Fitting a nanobody to a sigma-70 family sigma factor

A phenylalanine on one of the target's helices is the landmark of this site, with tryptophans and alanines from the nanobody gathered around it. The target is a sigma-70 family RNA polymerase sigma factor from Eubacteriales, possibly a single domain of it. Every structure and effect described here is a prediction, and none comes from a binding experiment.

Target sequence: MILIEDDRLAEALLGLSQKDREIFMMHWFLRMTDEQIAKYMDMARRTVNTRRQKAYRLLKELMGGEADD

Starting nanobody (VHH): QVQLVESGGGLVQPGGSLRLSCAASGFTLSSFTNSWVRQAPGEGFEWVSSISSSGTIKDGDSAKGRFTTSRDDAKNTLYLQMSNLQPEDTGVYYCATWNFLSGGRLVASWGQGTQVTVSS

A model of the two together, with the target as the first chain:
């Protein structure tokens, strides 16, 4: 069982738009591919890829590096 | 305390059916997006399906036409009805959920998983 109650990660994620938070969680937490996320959110795959990469980059900056989990 | 417990797995023959359950405690499932994720032996994780807080269901390619996701709000339980199971469906099935609670607190959880084995 995996339980995440990480205040640092939560604060970093709140710095993203709601859409970008959802894209990040679908990819990182749920292991969805960009194609699956695109179908799920009714977005172009290229747009999902761009926003996901931006979300990861911003989270790395806000957390001072890689996520620990 | 947040907890997710999967059950209903087992051994079935090809073409068989199983219904998986995921009982939640410590929170209300319908306030979150709830998902099924699976892992075949020696493989990475694969998203199977999700149901949103509003009840909208989205299926991955492996689920379309064979698996049905549902949620019983009165029992606070997520279900996966699987039909026409094949050996490649063998794996551990996890329920997963996430959302932000008031005060900005992130809750994200997977259960311990339930084993599904499809073999003759």
């Amino acid at each position: 069982m995996i339980l995440i109650e990480d205040d640092r990660l939560a604060e970093a994620l709140l710095g993203l738009s709601q859409k970008d938070r959802e894209i990040f969680m679908m990819h990182w937490f749920l292991r969805m591919t960009d194609e699956q996320i695109a179908k799920y959110m009714d977005m172009a795959r290229r747009t999902v890829n761009t926003r996901r990469q931006k979300a990861y980059r911003l989270l790395k900056e806000l957390m001072g590096g890689e996520a620990d989990d | 305390q947040v907890q997710l417990v999967e059950s209903g797995g087992g051994l079935v023959q090809p073409g068989g059916s199983l219904r998986l359950s995921c009982a939640a405690s410590g929170f209300t499932l319908s306030s979150f997006t709830n998902s099924w994720v699976r892992q075949a032996p020696g493989e990475g994780f694969e998203w199977v399906s999700s149901i949103s807080s509003s009840g909208t269901i989205k299926d991955g390619d492996s689920a379309k036409g064979r698996f049905t996701t549902s949620r019983d709000d009165a029992k606070n339980t997520l279900y996966l009805q699987m039909s026409n199971l094949q050996p490649e469906d063998t794996g551990v099935y996890y329920c997963a959920t996430w959302n932000f609670l008031s005060g900005g607190r992130l809750v994200a959880s997977w259960g311990q998983g339930t084993q599904v084995t499809v073999s003759s």

Residues are numbered sequentially along each chain, without an antibody numbering scheme. At the start, that phenylalanine, target F29, touches binder A96, W98 and A108 in CDR3 and W110 in the framework. Binder A108 and W110 also form backbone hydrogen bonds with I4 and I2 in a short target strand. Binder F100 and L106 cover the helical patch around target A10, while the framework and CDR2 meet the region around target Y40. Each step modifies the current lead, meaning the best design so far, and substitutions carry forward only when they improve on it.

What does S35L/K58Y do to the starting design? It is predicted to weaken binding greatly. Binder S35 in CDR1 rests against target L30, and K58 in CDR2 against target Y40. The variant cannot be placed reliably on the target, so its contacts are unknown. The bulkier side chains may crowd either spot.

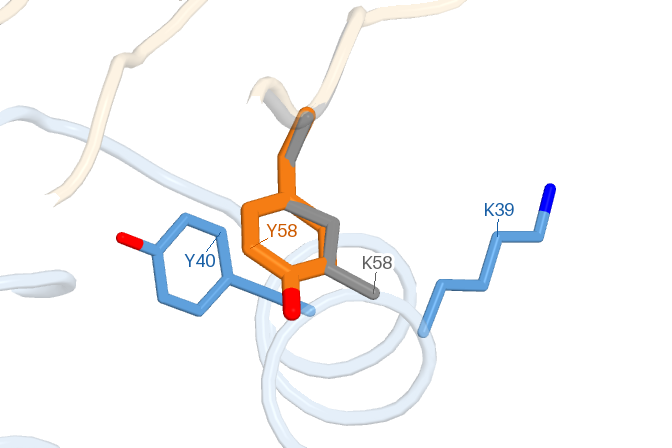
K58Y laid onto the earlier pose near target K39 and Y40, with the old side chain gray, the new one orange and target residues blue. Dashes in these pictures mark polar contacts in a single prediction; only those that persist from model to model count as bonds in the text.

How does R105N/L106A fare? Predicted binding weakens sharply, and no dependable complex emerges. In CDR3, binder R105 only grazes target E5, whereas L106 lies against target L9 and A10. Losing the leucine's nonpolar surface is a plausible cause, although the pair cannot be separated.

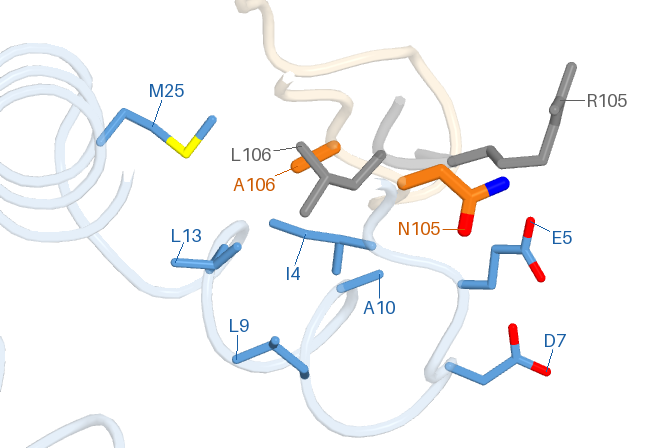
R105N/L106A with target E5, L9, A10 and L13.

What follows from T97S/W98I? The pair is expected to weaken binding by a wide margin. Binder T97 hardly reaches target F29, but its CDR3 neighbor W98 spans target E22, M25 and F29. The variant's placement is uncertain, and isoleucine probably cannot cover the surface that a broad indole ring does.

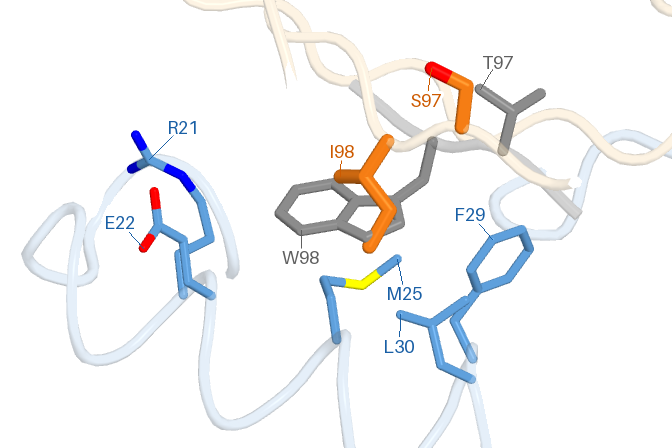
T97S/W98I with target E22, M25 and F29.

And S35E/L106P? Modelled binding is much weaker, with no trustworthy arrangement of the chains. Glutamate brings a charge to where binder S35 meets the nonpolar target L30. Proline removes the leucine that covers target L9 and A10, and it may also distort CDR3.

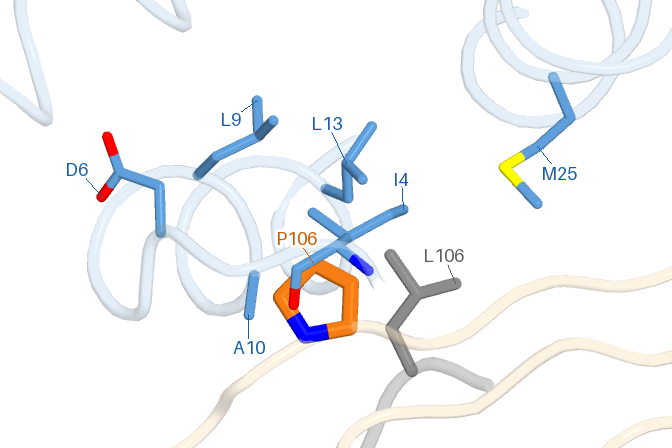
L106P with target L9, A10 and L13.

What happens with A96F/A108H? This step is predicted to weaken binding severely. Both CDR3 alanines touch target F29, and binder A108 also pairs with the target strand at I4. The new contacts are unresolved, but rings may simply not fit where methyl groups sit.

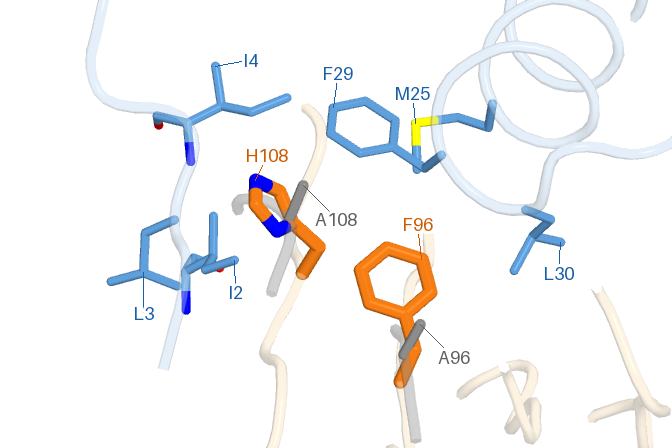
A96F/A108H with target I4, M25 and F29.

Where does S50G/G104H take the design? Computed binding weakens greatly, and the binding geometry becomes uncertain. Binder S50 in CDR2 leans on target Y40, and G104 in CDR3 skims target A10 and L14. The step may give up a small contact at the first position or useful backbone freedom at the second.

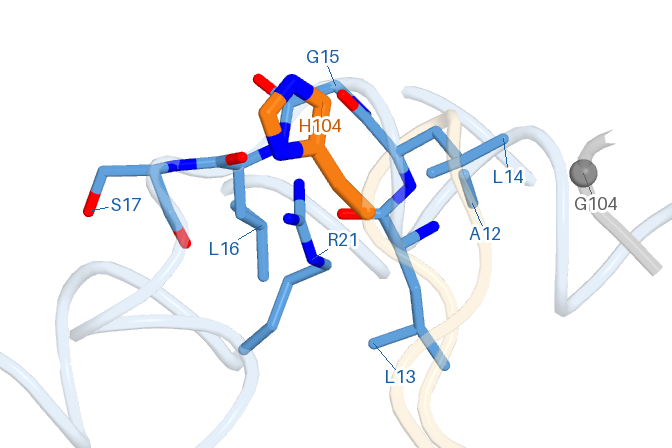
G104H laid onto the earlier pose near target L13, L14 and R21.

What is the effect of R105N/S109T? It is predicted to weaken binding considerably. Binder R105 brushes target E5, while S109, at the end of CDR3, hydrogen bonds to the backbone of target I2. Threonine retains a hydroxyl, and without a reliable model of the variant, the contacts do not explain so large a loss.

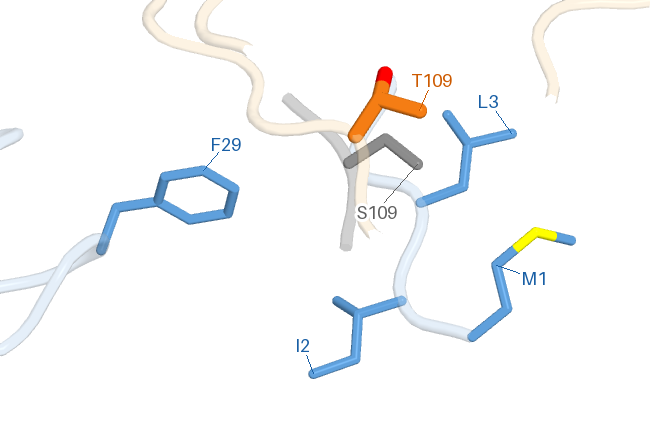
S109T laid onto the earlier pose near target I2 and L3.

How does the design respond to L29F/F100M? The pair is predicted to strengthen binding, and this variant becomes the current lead. Binder position 29, in CDR1, has no lasting target contact before or after. Binder M100 meets target A10, L13, L14 and R21 just as the phenylalanine does, while binder S109 gains packing against target L3 and W110 against target I2. A flexible methionine may let CDR3 settle better, but an indirect effect from CDR1 is also possible.

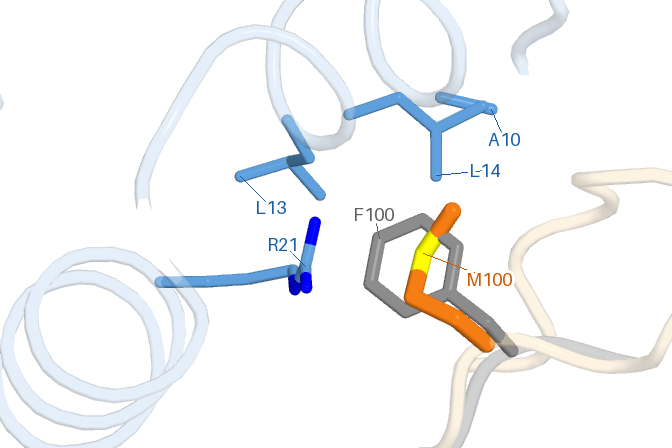
F100M with target A10, L13, L14 and R21.

What does W98L/L106Q do to this new lead? Predicted binding is far weaker, and no convincing complex forms. In the lead, binder W98 covers target E22, M25 and F29, and L106 covers target L9, A10 and L13. Shrinking the first and making the second polar probably erodes hydrophobic packing.

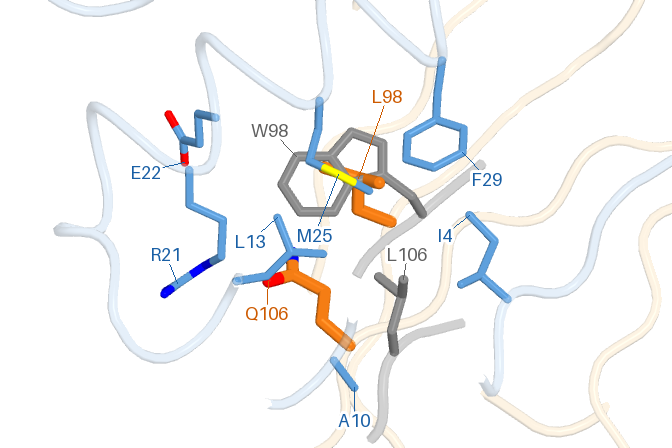
W98L/L106Q with target A10, L13, M25 and F29.

What about R105S/A108F? It is expected to weaken binding markedly, leaving the nanobody's position in doubt. Binder R105 has no persistent target partner in this lead, whereas A108 sits against target I4 and F29. Suspicion therefore falls on the added ring, which could pry apart the backbone pairing with target I4.

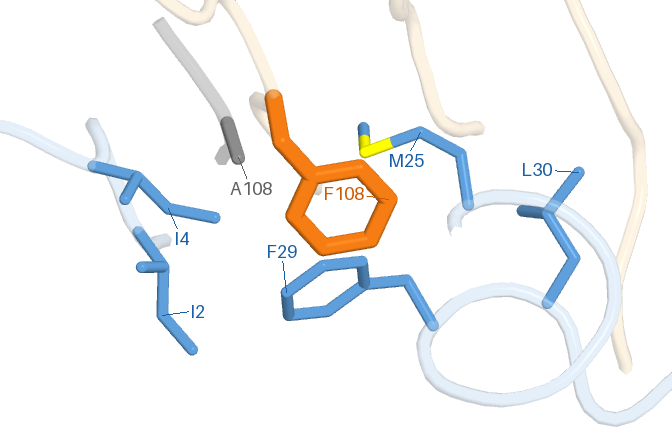
A108F with target I2, I4, M25 and F29.

What does S109M do alone? It is predicted to strengthen binding and joins the current lead. Binder position 109 loses its hydrogen bond to the backbone of target I2 but stays against target L3, and binder W110 loses its packing on target I2. The longer, nonpolar methionine presumably suits that leucine well enough to outweigh both losses.

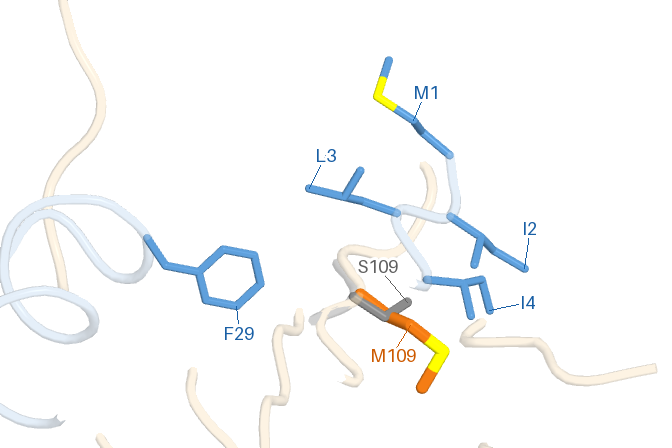
S109M with target I2, L3 and I4.

How does R105A/V107A compare? Modelled binding weakens greatly. In the current lead, binder R105 forms a salt bridge with target E5, while the alanine replacing it only brushes target A10. Nearby in CDR3, position 107 loses its faint contact with target I4. The missing charge pair may contribute, though that bridge is absent from earlier leads, and the valine may help keep the loop extended.

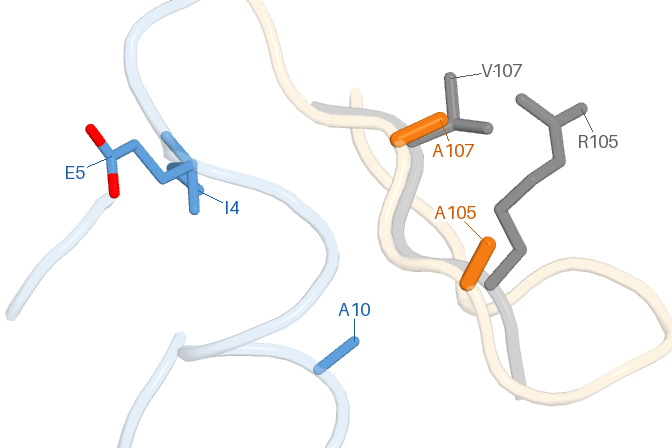
R105A/V107A with target I4, E5 and A10.

What comes of G104Q/L106E? A large weakening of binding is predicted, with no reliable placement. Binder G104 lies at the edge of target A10 and L14, and L106 against target L9, A10 and L13. Burying a carboxylate on that nonpolar patch is likely to be costly, and replacing the glycine may add strain.

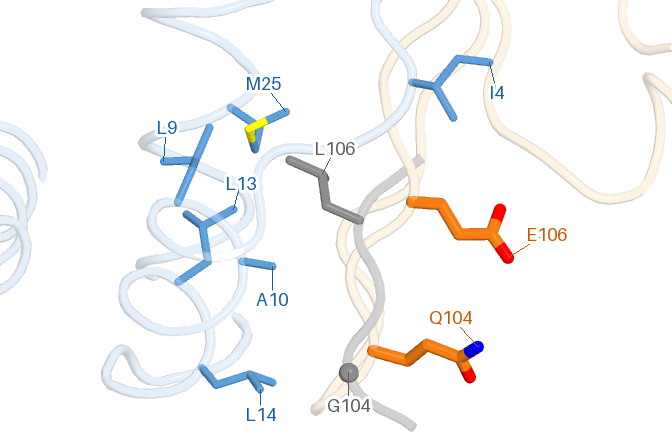
G104Q/L106E laid onto the earlier pose near target L9, A10, L13 and L14.

And M100F/V107S? This pair is predicted to weaken binding. The restored binder F100 touches target L13, L14 and R21, as methionine does in the lead. However, binder position 107 slips away from target I4, and L106 no longer reaches target L13. A small shift of CDR3 could be responsible, caused by either substitution.

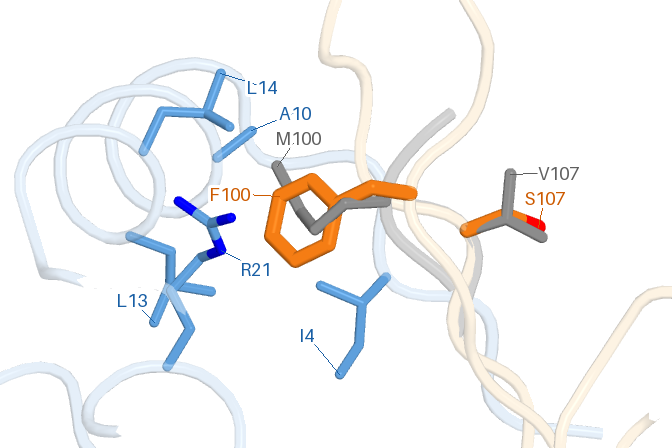
M100F/V107S with target I4, L13, L14 and R21.

What does A96G/G104N bring? Computed binding is much weaker. Binder position 96 loses its contact with target F29, while N104 rests on target L14, which the glycine only skims. The added contact evidently does not make up for the missing methyl group, the reduced freedom at position 104, or both.

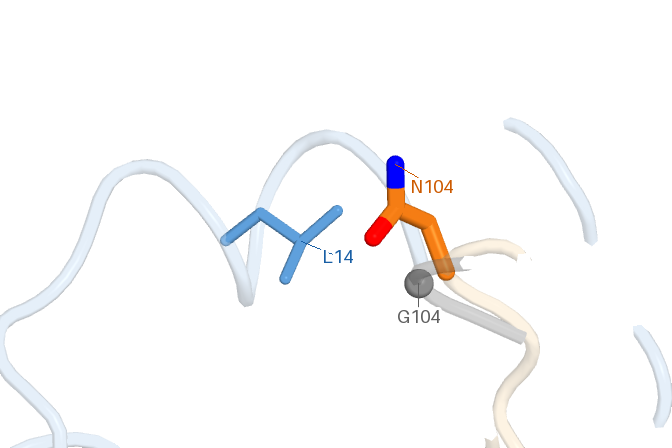
G104N with target L14.

How does S50D/L106F turn out? It is predicted to weaken binding sharply, and the complex is poorly defined. Aspartate puts a charge where binder S50 meets target Y40. Phenylalanine keeps binder position 106 nonpolar, but its flat ring may fit target L9, A10 and L13 less well than leucine.

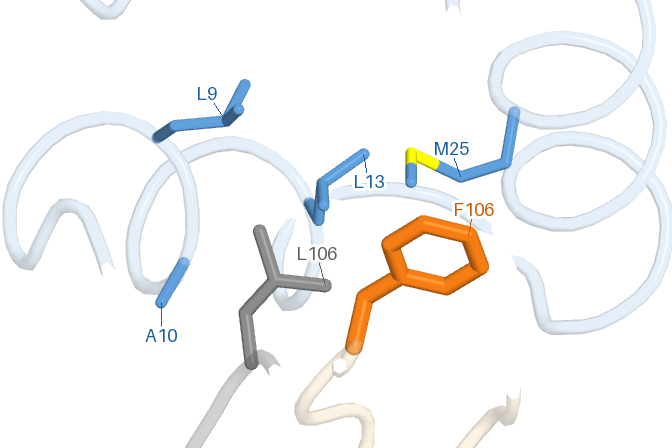
L106F laid onto the earlier pose near target L9, A10 and L13.

What happens with M100D alone? It is predicted to leave binding about the same, so the current lead keeps methionine. Binder M100 lies against target L13, L14 and R21, whereas aspartate only grazes R21. Neighboring binder L101 now covers target A10, L13 and L14, which suggests that the loop compensates by offering the patch another hydrophobic side chain.

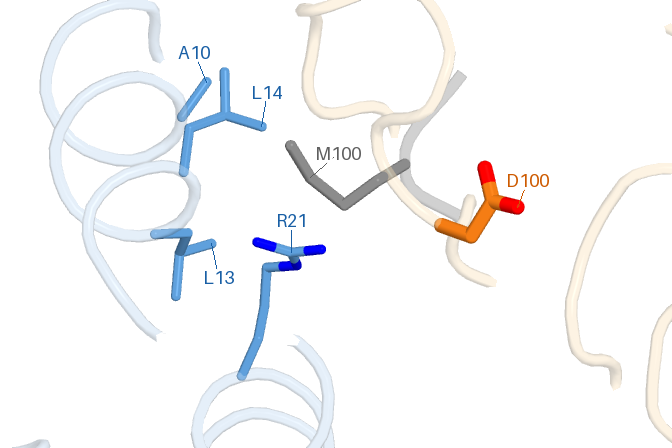
M100D with target A10, L13, L14 and R21.

What is the result of A108I? Predicted binding weakens drastically, and the variant finds no dependable placement. Binder A108 touches target F29 and hydrogen bonds through its backbone to target I4. Here the effect belongs to a single position. Since isoleucine is also nonpolar, bulk is the likely problem, consistent with the histidine and phenylalanine variants.

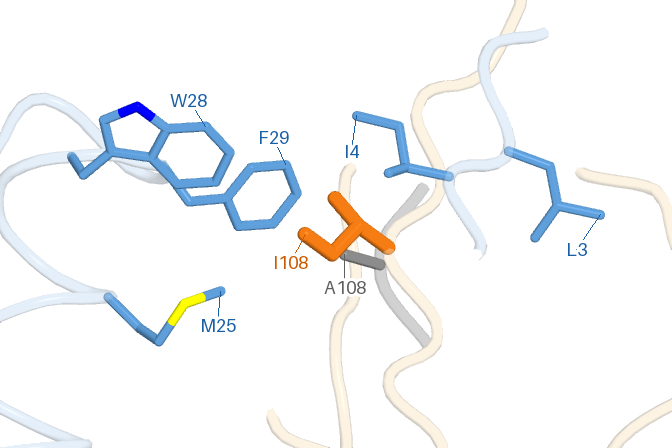
A108I with target I4, M25, W28 and F29.

What does N34L/S102G do? It is predicted to strengthen binding, and both substitutions enter the current lead. Neither binder position 34 in CDR1 nor 102 in CDR3 has a stable target contact before or after, so direct contacts do not explain the gain. A change in internal packing or loop shape is one possibility.

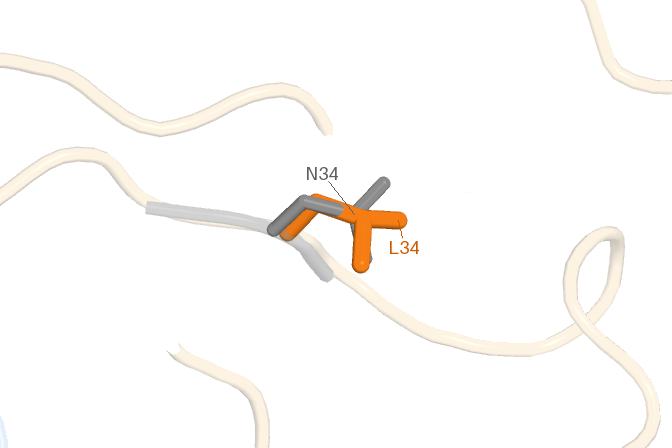
N34L, with no target residue close enough to be drawn.

The best design overall carries L29F/N34L/F100M/S102G/S109M: QVQLVESGGGLVQPGGSLRLSCAASGFTFSSFTLSWVRQAPGEGFEWVSSISSSGTIKDGDSAKGRFTTSRDDAKNTLYLQMSNLQPEDTGVYYCATWNMLGGGRLVAMWGQGTQVTVSS

It is predicted to bind far more strongly than the starting nanobody, and its interface is modelled with confidence.

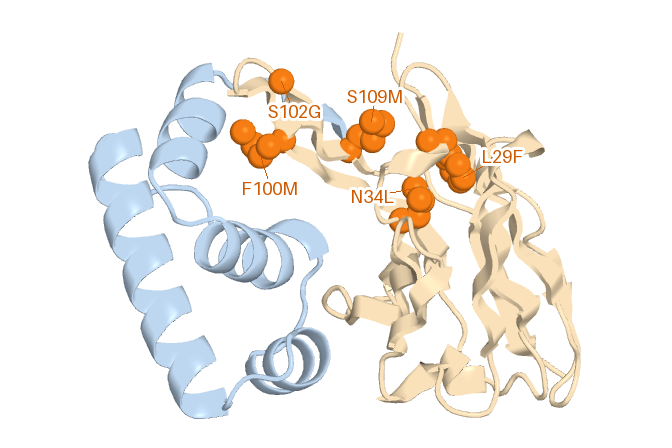
The whole final complex, with the target pale blue, the binder pale orange and side chains that differ from the start as orange spheres.

What, then, does this target want from a binder? The predictions favor a close, mostly nonpolar fit around target F29: broad aromatic side chains at binder W98 and W110, and small ones at A96 and A108. They also favor backbone pairing with target I2 and I4, methionine at binder 109 against target L3, and leucine at binder 106 against target L9, A10 and L13. Single substitutions support the preferences at 108 and 109. Those at 96, 98 and 106 rest on paired substitutions, and the roles of framework F45, W47 and W110 on contacts alone.

Binder position 100 is more forgiving, apparently because L101 can take over at target L13 and L14. The predictions argue most clearly against bulk at binder 108. With less certainty, they discourage shrinking W98, replacing L106, G104 or R105, trimming V107, and adding bulk or charge where the binder's small S35 and S50 face the target.